Design review of a nanobody against nucleoside 2-deoxyribosyltransferase

The target is a nucleoside 2-deoxyribosyltransferase from the DPANN group of archaea. Its site is a mostly helical surface that mixes charged, aromatic and aliphatic side chains.

Target sequence: MDKLVYLAGPILGLNYKKCTDWREYAINELLKDGITGLSPMRAKEFLKKYSELVDRASKHVLNTDSGIATRDMWDVRRSGIVLFNLLDSKQVSIGTMIEYGWASAFNKPIVSVMEKKDNEKRNVHEHAIVRRLNGYRVETLEEGLTVVRALFAY

Starting nanobody: QVQLQESGGGLVQPGSSLRLSCAASGFTDDSYSMHWVRQAPGKGPEWVSSIYDSGRYTNYATSVKGRFSISRDNPSKTLYLQMNSLRPEDSAVYYCARAEYGVPIGDVEGYDYRGQGTQVTVSS

Here is the predicted structure of the unmutated complex.
Amino acid sequence: MDKLVYLAGPILGLNYKKCTDWREYAINELLKDGITGLSPMRAKEFLKKYSELVDRASKHVLNTDSGIATRDMWDVRRSGIVLFNLLDSKQVSIGTMIEYGWASAFNKPIVSVMEKKDNEKRNVHEHAIVRRLNGYRVETLEEGLTVVRALFAY
Amino acid sequence: QVQLQESGGGLVQPGSSLRLSCAASGFTDDSYSMHWVRQAPGKGPEWVSSIYDSGRYTNYATSVKGRFSISRDNPSKTLYLQMNSLRPEDSAVYYCARAEYGVPIGDVEGYDYRGQGTQVTVSS
Repeated sequence: MDKLVYLAGPILGLNYKKCTDWREYAINELLKDGITGLSPMRAKEFLKKYSELVDRASKHVLNTDSGIATRDMWDVRRSGIVLFNLLDSKQVSIGTMIEYGWASAFNKPIVSVMEKKDNEKRNVHEHAIVRRLNGYRVETLEEGLTVVRALFAY
Repeated sequence: QVQLQESGGGLVQPGSSLRLSCAASGFTDDSYSMHWVRQAPGKGPEWVSSIYDSGRYTNYATSVKGRFSISRDNPSKTLYLQMNSLRPEDSAVYYCARAEYGVPIGDVEGYDYRGQGTQVTVSS
């Protein structure tokens, strides 16, 4: 019954604020419409101390390999919609593409936010499978949130 | 030690503009959201606007969207609120505040207030 959207997008190779600013903004915008945005960064404030988020050993239960995979899969499965913010990607995010596959396999509406296919700088996630499996493709985060709101309106 | 100092309020006529400032000091390293919250006499605090650490993303209360604009200048550690087309119902003491990410928008009791606010009065 809860209106849940998983806020997917690259994390590794980015600093904490690049991962969290857009997700926090999205969570707060969606809250105005009774929609809960699920961030993969939630309850991971200890990551603030790193200048770059990388694949490193962690003793925190949510940031071990198993902890990351378990919660991320559960979040995708329990969400009504998965939003993928792929804007400004400098490298392919393996984790995000795995979540893309889960969203597709679990029959979740996929809302992808990424530059046009023919953009001057081609998005590194541009791929036939990504294009084929999109339910909705938009070019701005605001457009993505508009789609999420419309899908939950009823 | 973090301090916030609001300024820029005043008495103005309806339709006027004002620009509020919030000077921050004592910040060392920031991944906090910054907020404007206002409180009219006899009313509870009302969230107005938020801006995130990068300055790239902003949220607005429905009552002010399209009229108010929040911004920040991270080098000078200053938060701004540009208020256009002011109405009598905008009259209030305006406070700036910060919050850790995860504190819901509108949960103004969870915000960190350190200043005395600045009075905005809109009357004919």

All structures and binding changes here are computational predictions, and none has been checked by measurement. Residues are numbered sequentially along each chain, without an antibody numbering scheme.

At the start, the binder's CDR2 lays Tyr52 and Tyr57 against target Asp21 and Tyr25, while its Arg56 pairs with target Asp88. From CDR3, Tyr101 rests on target Thr20, Asp21 and Glu24, and the backbones of Gly102 and Ile105 hydrogen-bond to target Glu24 and Asn28, respectively.

The first step mutates Gly102 to Ser in CDR3, and the binder is now predicted to bind far less readily. Glycine holds its backbone against target Glu24, whereas the serine variant cannot be placed reliably on the target. A side chain may disturb the loop in this setting, though there are no new contacts to confirm it. The starting sequence remains the working design.

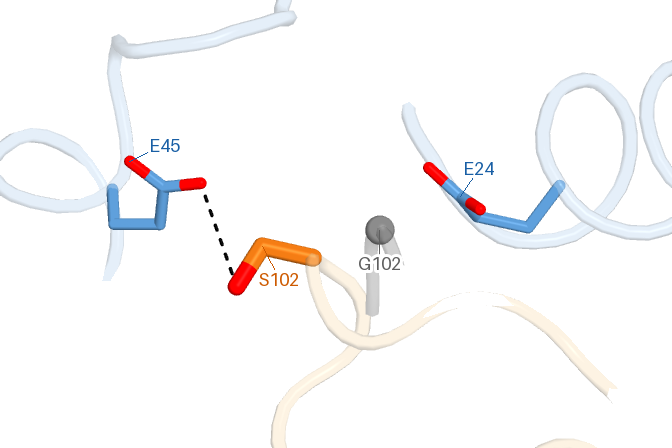
Gly102 to Ser near target Glu24 and Glu45, with the old residue in gray, the new one in orange and target residues in blue. These views use one predicted model apiece and draw its polar contacts as dashes; the discussion ignores those that don't recur across predictions.

The next step combines Ser54 to Gly in CDR2 with Pro104 to Asn and Gly106 to Tyr in CDR3. The binder bearing them is predicted to outperform the working design. Position 54 gives up its hydrogen bonds to target Asp21, but Asn104 and Tyr106 both settle against target Leu31, which the old loop only grazed. Binder Ser33 also gains a hydrogen bond to target Glu24. Covering the hydrophobic leucine plausibly helps, although no mutation is isolated. All three are carried forward.

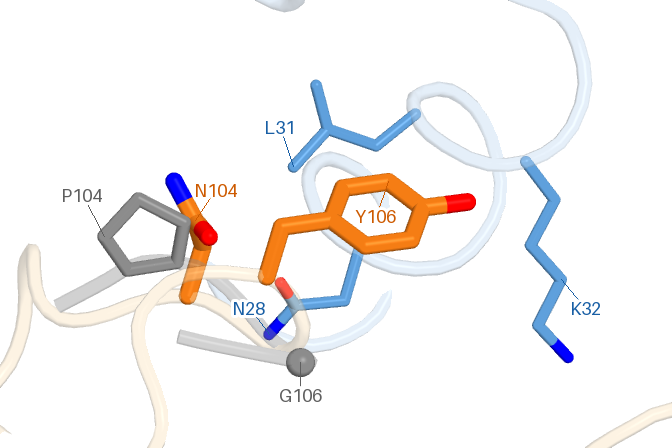
Pro104 to Asn and Gly106 to Tyr, with target Asn28, Leu31 and Lys32.

In this binder, Ser33 to Gly in CDR1, Tyr57 to Leu and Tyr106 to Val together sharply reduce predicted binding. No dependable pose emerges. The mutations remove the hydroxyl bonded to target Glu24, the ring lying on target Trp22, Tyr25, Leu141 and Glu142, and the ring on target Leu31. Smaller side chains probably cover these surfaces poorly, and the set is dropped.

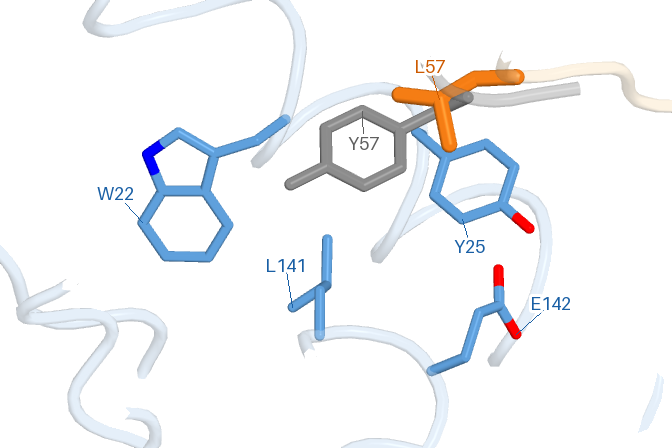
Tyr57 to Leu, with target Trp22, Tyr25, Leu141 and Glu142.

With Tyr32 to Arg in CDR1 and Asn104 to Ser, computed affinity comes out behind the working design. Binder Tyr32 only brushes the target, while arginine forms salt bridges with target Asp21 and Glu24. However, Ser104 has little hold on target Leu31, and binder Asp30 and Asp53 lose backbone hydrogen bonds to target Lys17 and Asp21. The new charge pairs apparently do not repay these losses, and neither mutation is kept.

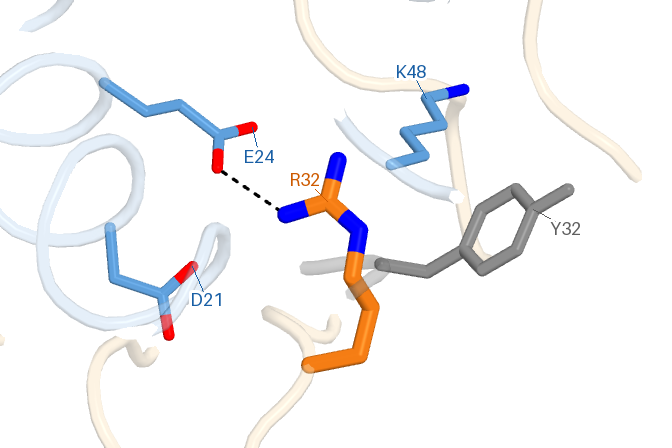
Tyr32 to Arg, with target Asp21, Glu24 and Lys48.

Gly102 to Ser, when placed in the current working design, shifts predicted binding unfavorably. Here the glycine has no lasting contact, and serine hydrogen-bonds to target Glu24 through both backbone and side chain. Its neighbors rearrange: binder Glu100 reaches target Lys48, and binder Tyr101 leaves target Thr20 and Arg23 for Glu45. That shift may cost more than the new bonds supply, so glycine stays.

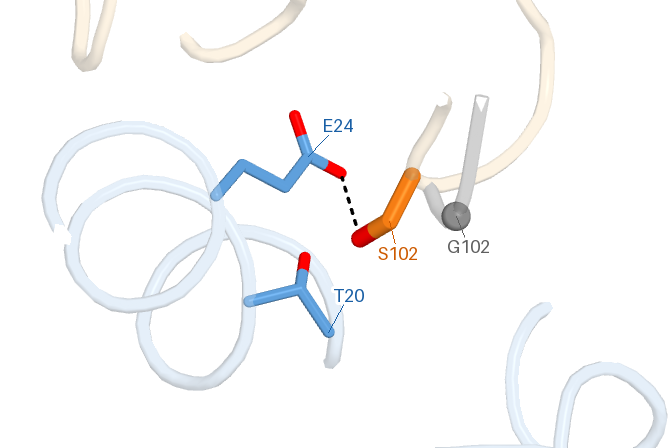
Gly102 to Ser, with target Thr20 and Glu24.

Under Tyr52 to His and Asn104 to Thr, interaction with the target is expected to be strongly disfavored. Binder Tyr52 lies across target Glu24 and Tyr25 and hydrogen-bonds to Asn28, while binder Asn104 touches target Leu31. The variant has no trustworthy pose. Histidine may be too short to do both of tyrosine's jobs, but the threonine could also contribute. Both are discarded.

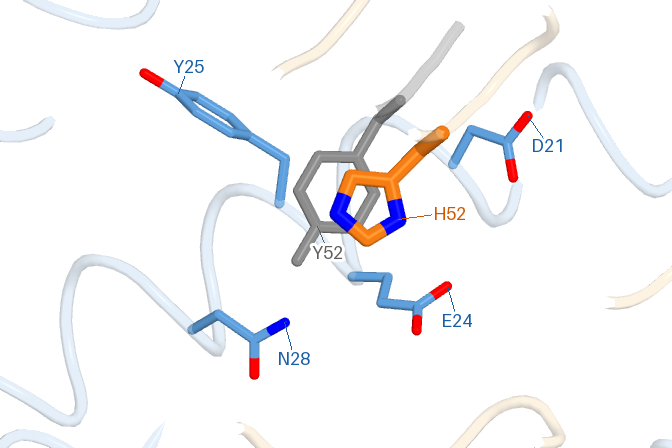
Tyr52 to His, with target Asp21, Glu24, Tyr25 and Asn28.

The following step mutates Tyr57 to Arg alone, and the modelled binder now binds far less readily. The tyrosine sits on a largely hydrophobic patch formed by target Trp22, Tyr25 and Leu141, with Glu142 alongside. With arginine, the binder's placement becomes uncertain. A flexible, charged side chain seems a poor substitute for the ring, even with an acid nearby. Tyr57 is retained.

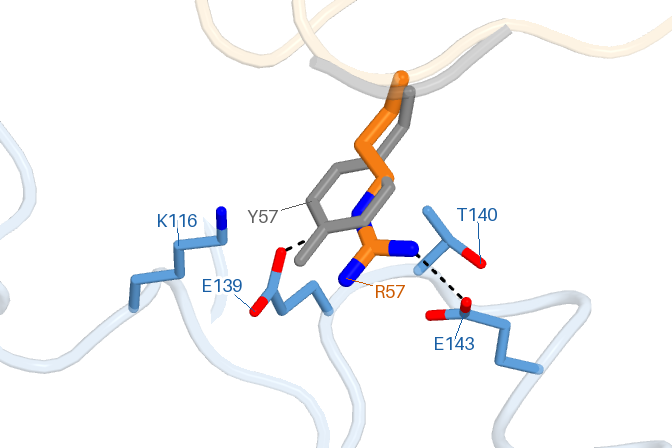
Tyr57 to Arg, with the old binder overlaid on the new pose near target Lys116, Glu139, Thr140 and Glu143.

The binder bearing Asp29 to Phe in CDR1 and Asp53 to Lys in CDR2 outperforms the working design in the prediction. Binder Asp53 pairs with target Lys18 but also sits close to the like charge of target Asp21. Lysine instead forms salt bridges with target Asp21 and Glu24 and a hydrogen bond to Thr20. Position 29 goes from a glancing contact with target Lys48 to no consistent contact, so the charge reversal is the likelier cause, though it is not tested alone. Both mutations join the working design.

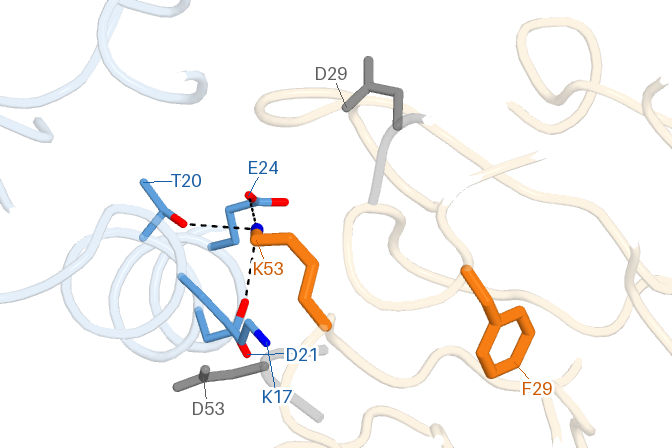
Asp53 to Lys and Asp29 to Phe, with the old binder overlaid on the new pose and target Lys17, Thr20, Asp21 and Glu24 drawn.

In this binder, Lys53 to Asp, Asn104 to Pro and Tyr106 to Phe greatly reduce computed binding. Aspartate forfeits the salt bridges and again faces target Asp21. Phe106 still covers target Leu31 and Lys32 but lacks the hydroxyl that bonds to the backbone of target Asn28. Position 104 is marginal with either residue. Repulsion and the missing hydrogen bond are both plausible costs, and the working design stands.

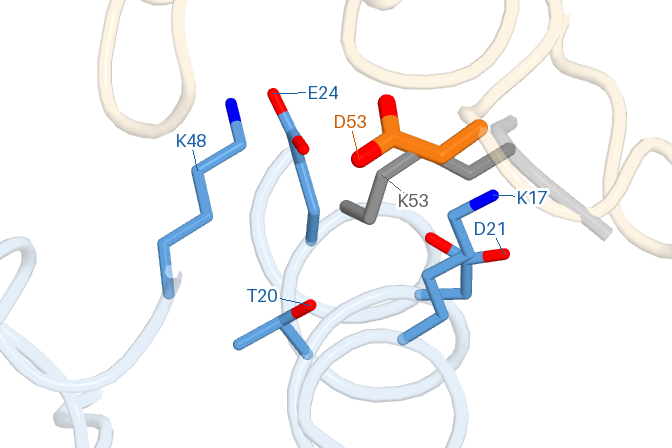
Lys53 to Asp, with target Lys17, Thr20, Asp21, Glu24 and Lys48.

For Asp30 to Ile in CDR1 with Tyr101 to Leu and Ile105 to Pro in CDR3, predicted affinity comes out far behind the working design. Ile30 cannot keep the salt bridge to target Lys17. Leu101 still meets target Thr20 and Glu24 but no longer reaches Glu45. Pro105, which has no backbone amide hydrogen, loses the backbone bond to target Asn28. Any of these losses may matter, and none of the mutations is kept.

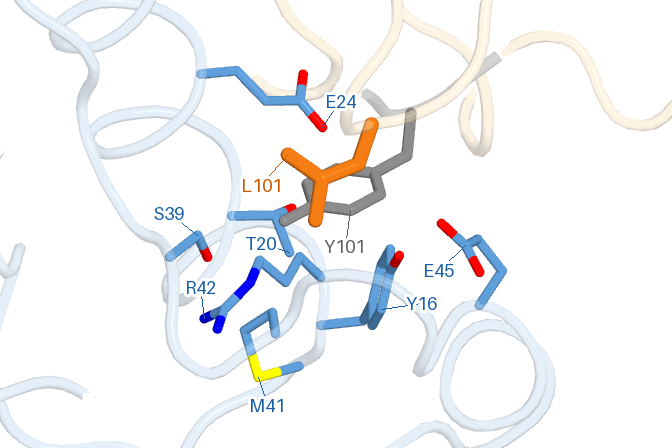
Tyr101 to Leu, with target residues including Tyr16, Thr20, Glu24 and Glu45.

Gly102 to Ser, placed now in the working design that carries Lys53, leaves predicted binding about where it was. Glycine only skims target Glu24, and serine adds a hydrogen bond to target Glu45 without evident benefit. The cost of this mutation seems to depend on how the surrounding loops sit. It is not adopted.

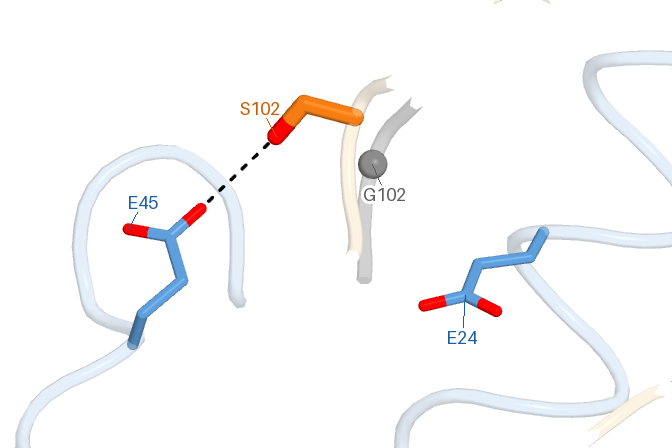
Gly102 to Ser, with target Glu24 and Glu45.

Under Tyr52 to Asn, Asn59 to Ile and Tyr101 to Arg, the modelled interaction is heavily disfavored. The two tyrosines normally cover target Thr20, Asp21, Glu24 and Tyr25 between them, and Asn59 in CDR2 hydrogen-bonds to target Glu29. Without them, no credible complex is found. Too much of the central interface is probably removed at once, and the set is rejected.

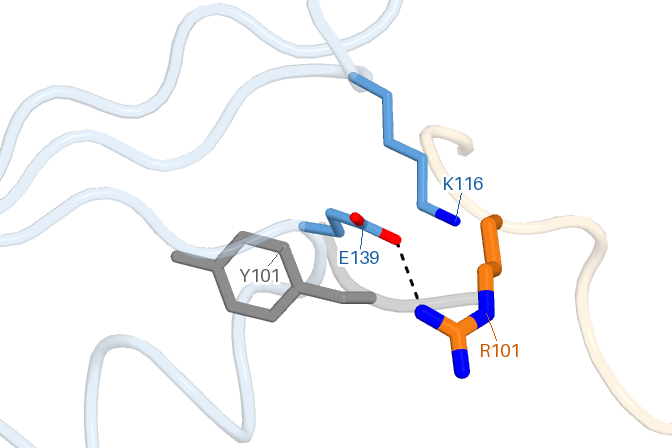
Tyr101 to Arg, with the old binder overlaid on the new pose near target Lys116 and Glu139.

Another step mutates Ala99 to Gly in CDR3, and the binder is predicted to bind much as before. Neither residue makes a stable contact with the target. Binder Asp30 gains a backbone hydrogen bond to target Lys17 while binder Ile105 loses one to target Asn28, changes that may offset each other. Ala99 stays.

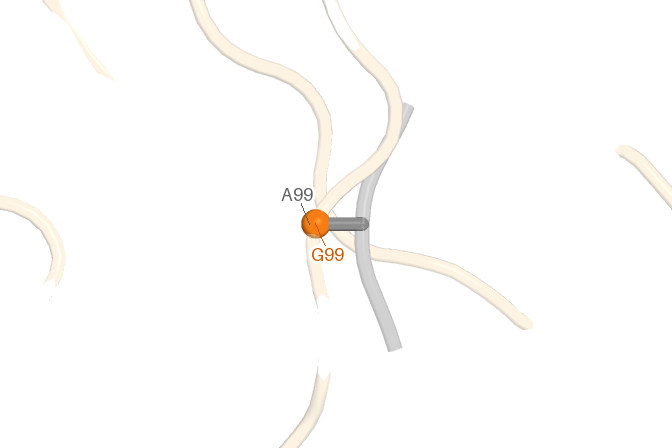
Ala99 to Gly, with no target residue close enough to draw.

The binder bearing Lys53 to Gly is predicted to outperform the working design. Glycine gives up the salt bridges to target Asp21 and Glu24 and hardly meets the target. Binder Tyr101, however, leaves target Glu45 to rest on and hydrogen-bond to target Asp21, and binder Ser31 gains a backbone bond to target Lys48. This suggests that lysine's earlier value lay largely in replacing an acid, and that glycine also leaves room for Tyr101. Gly53 is carried forward.

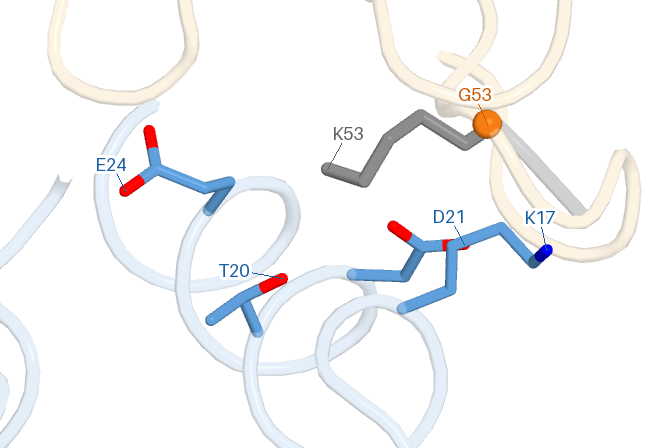
Lys53 to Gly, with target Lys17, Thr20, Asp21 and Glu24.

In this binder, Tyr32 to Ser, Gly53 to Asp and Tyr101 to Phe reduce predicted binding by a wide margin. Position 32 loses only a faint contact with target Lys48. Asp53 returns a negative charge beside target Asp21, while Phe101 cannot hydrogen-bond to that residue and lies on target Thr20, Glu24 and Met41. Binder Asp30 also loses its salt bridge to target Lys17. A poorer fit around Asp21 is a reasonable explanation, and the mutations are dropped.

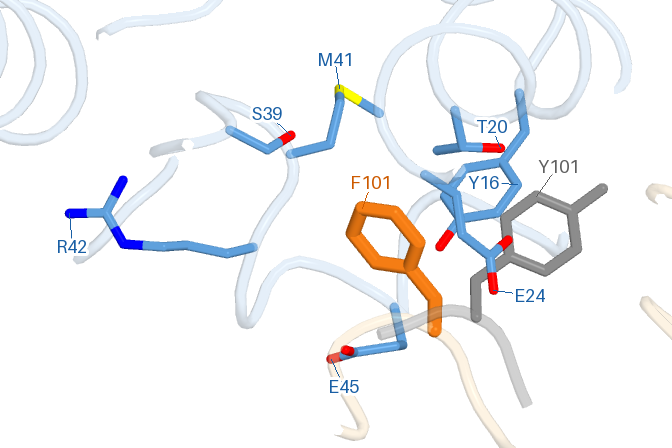
Tyr101 to Phe, with target residues including Tyr16, Thr20, Glu24 and Met41.

With Gly54 to Ser, Ala99 to Pro and Tyr106 to Phe, computed affinity comes out far behind the working design. Beforehand, the Gly54 backbone bonds to target Asp21 and Tyr106 bonds to the backbone of target Asn28. The variant yields no reliable pose, so contacts cannot identify the cause. Proline might distort CDR3 even from a position off the interface. The working design is unchanged.

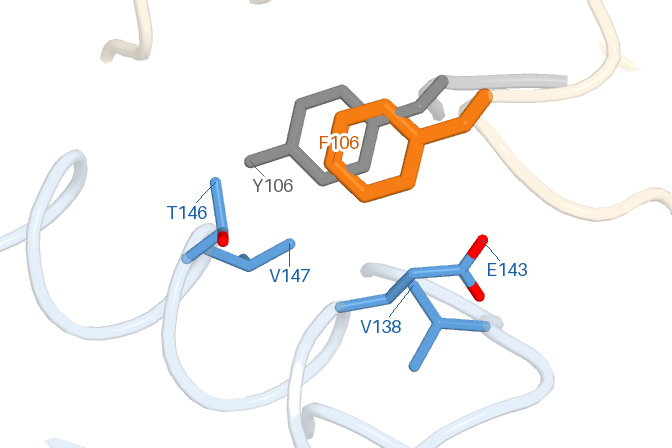
Tyr106 to Phe, with the old binder overlaid on the new pose near target Val138, Glu143, Thr146 and Val147.

The best design overall carries Asp29 to Phe, Asp53 to Gly, Ser54 to Gly, Pro104 to Asn and Gly106 to Tyr. It is predicted to bind far better than the start, and its interface is modelled with confidence.

Final sequence: QVQLQESGGGLVQPGSSLRLSCAASGFTFDSYSMHWVRQAPGKGPEWVSSIYGGGRYTNYATSVKGRFSISRDNPSKTLYLQMNSLRPEDSAVYYCARAEYGVNIYDVEGYDYRGQGTQVTVSS

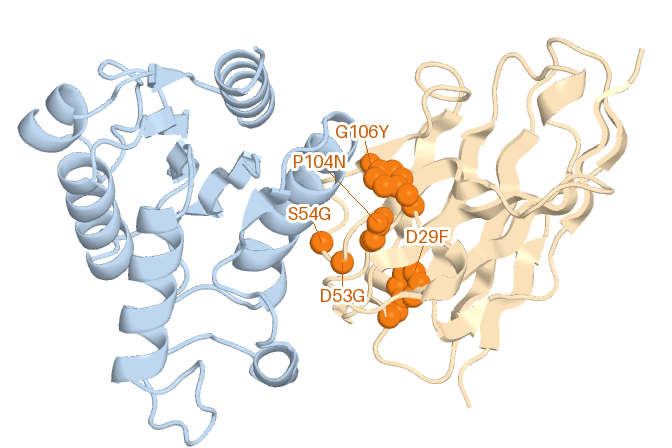
The whole final complex, with the target in pale blue, the binder in pale orange and side chains that differ from the start as orange spheres.

The predictions favor a binder that lays tyrosines along the target's helical face. Binder Tyr57, on target Trp22 and Tyr25, has the most direct support. Binder Tyr52 and Tyr106 each combine packing with a hydrogen bond to target Asn28, and binder Tyr101 does the same at target Asp21, although these three are only ever changed alongside other residues. Binder Asn104 joins Tyr106 in covering target Leu31. Around this core, binder Asp30, Arg56 and Glu100 pair with target Lys17, Asp88 and Lys48, while binder Asn59 and the Ile105 backbone bond to target Glu29 and Asn28.

Near target Asp21 and Glu24, the predictions favor glycine at binder position 53 over lysine, and every variant that restores aspartate there does much worse. Glycine is also the safer choice at binder position 102, where serine is neutral at best. The computed results argue against placing an acid beside target Asp21, shrinking the interface tyrosines or removing their hydroxyls, and adding salt bridges at the expense of neighboring contacts.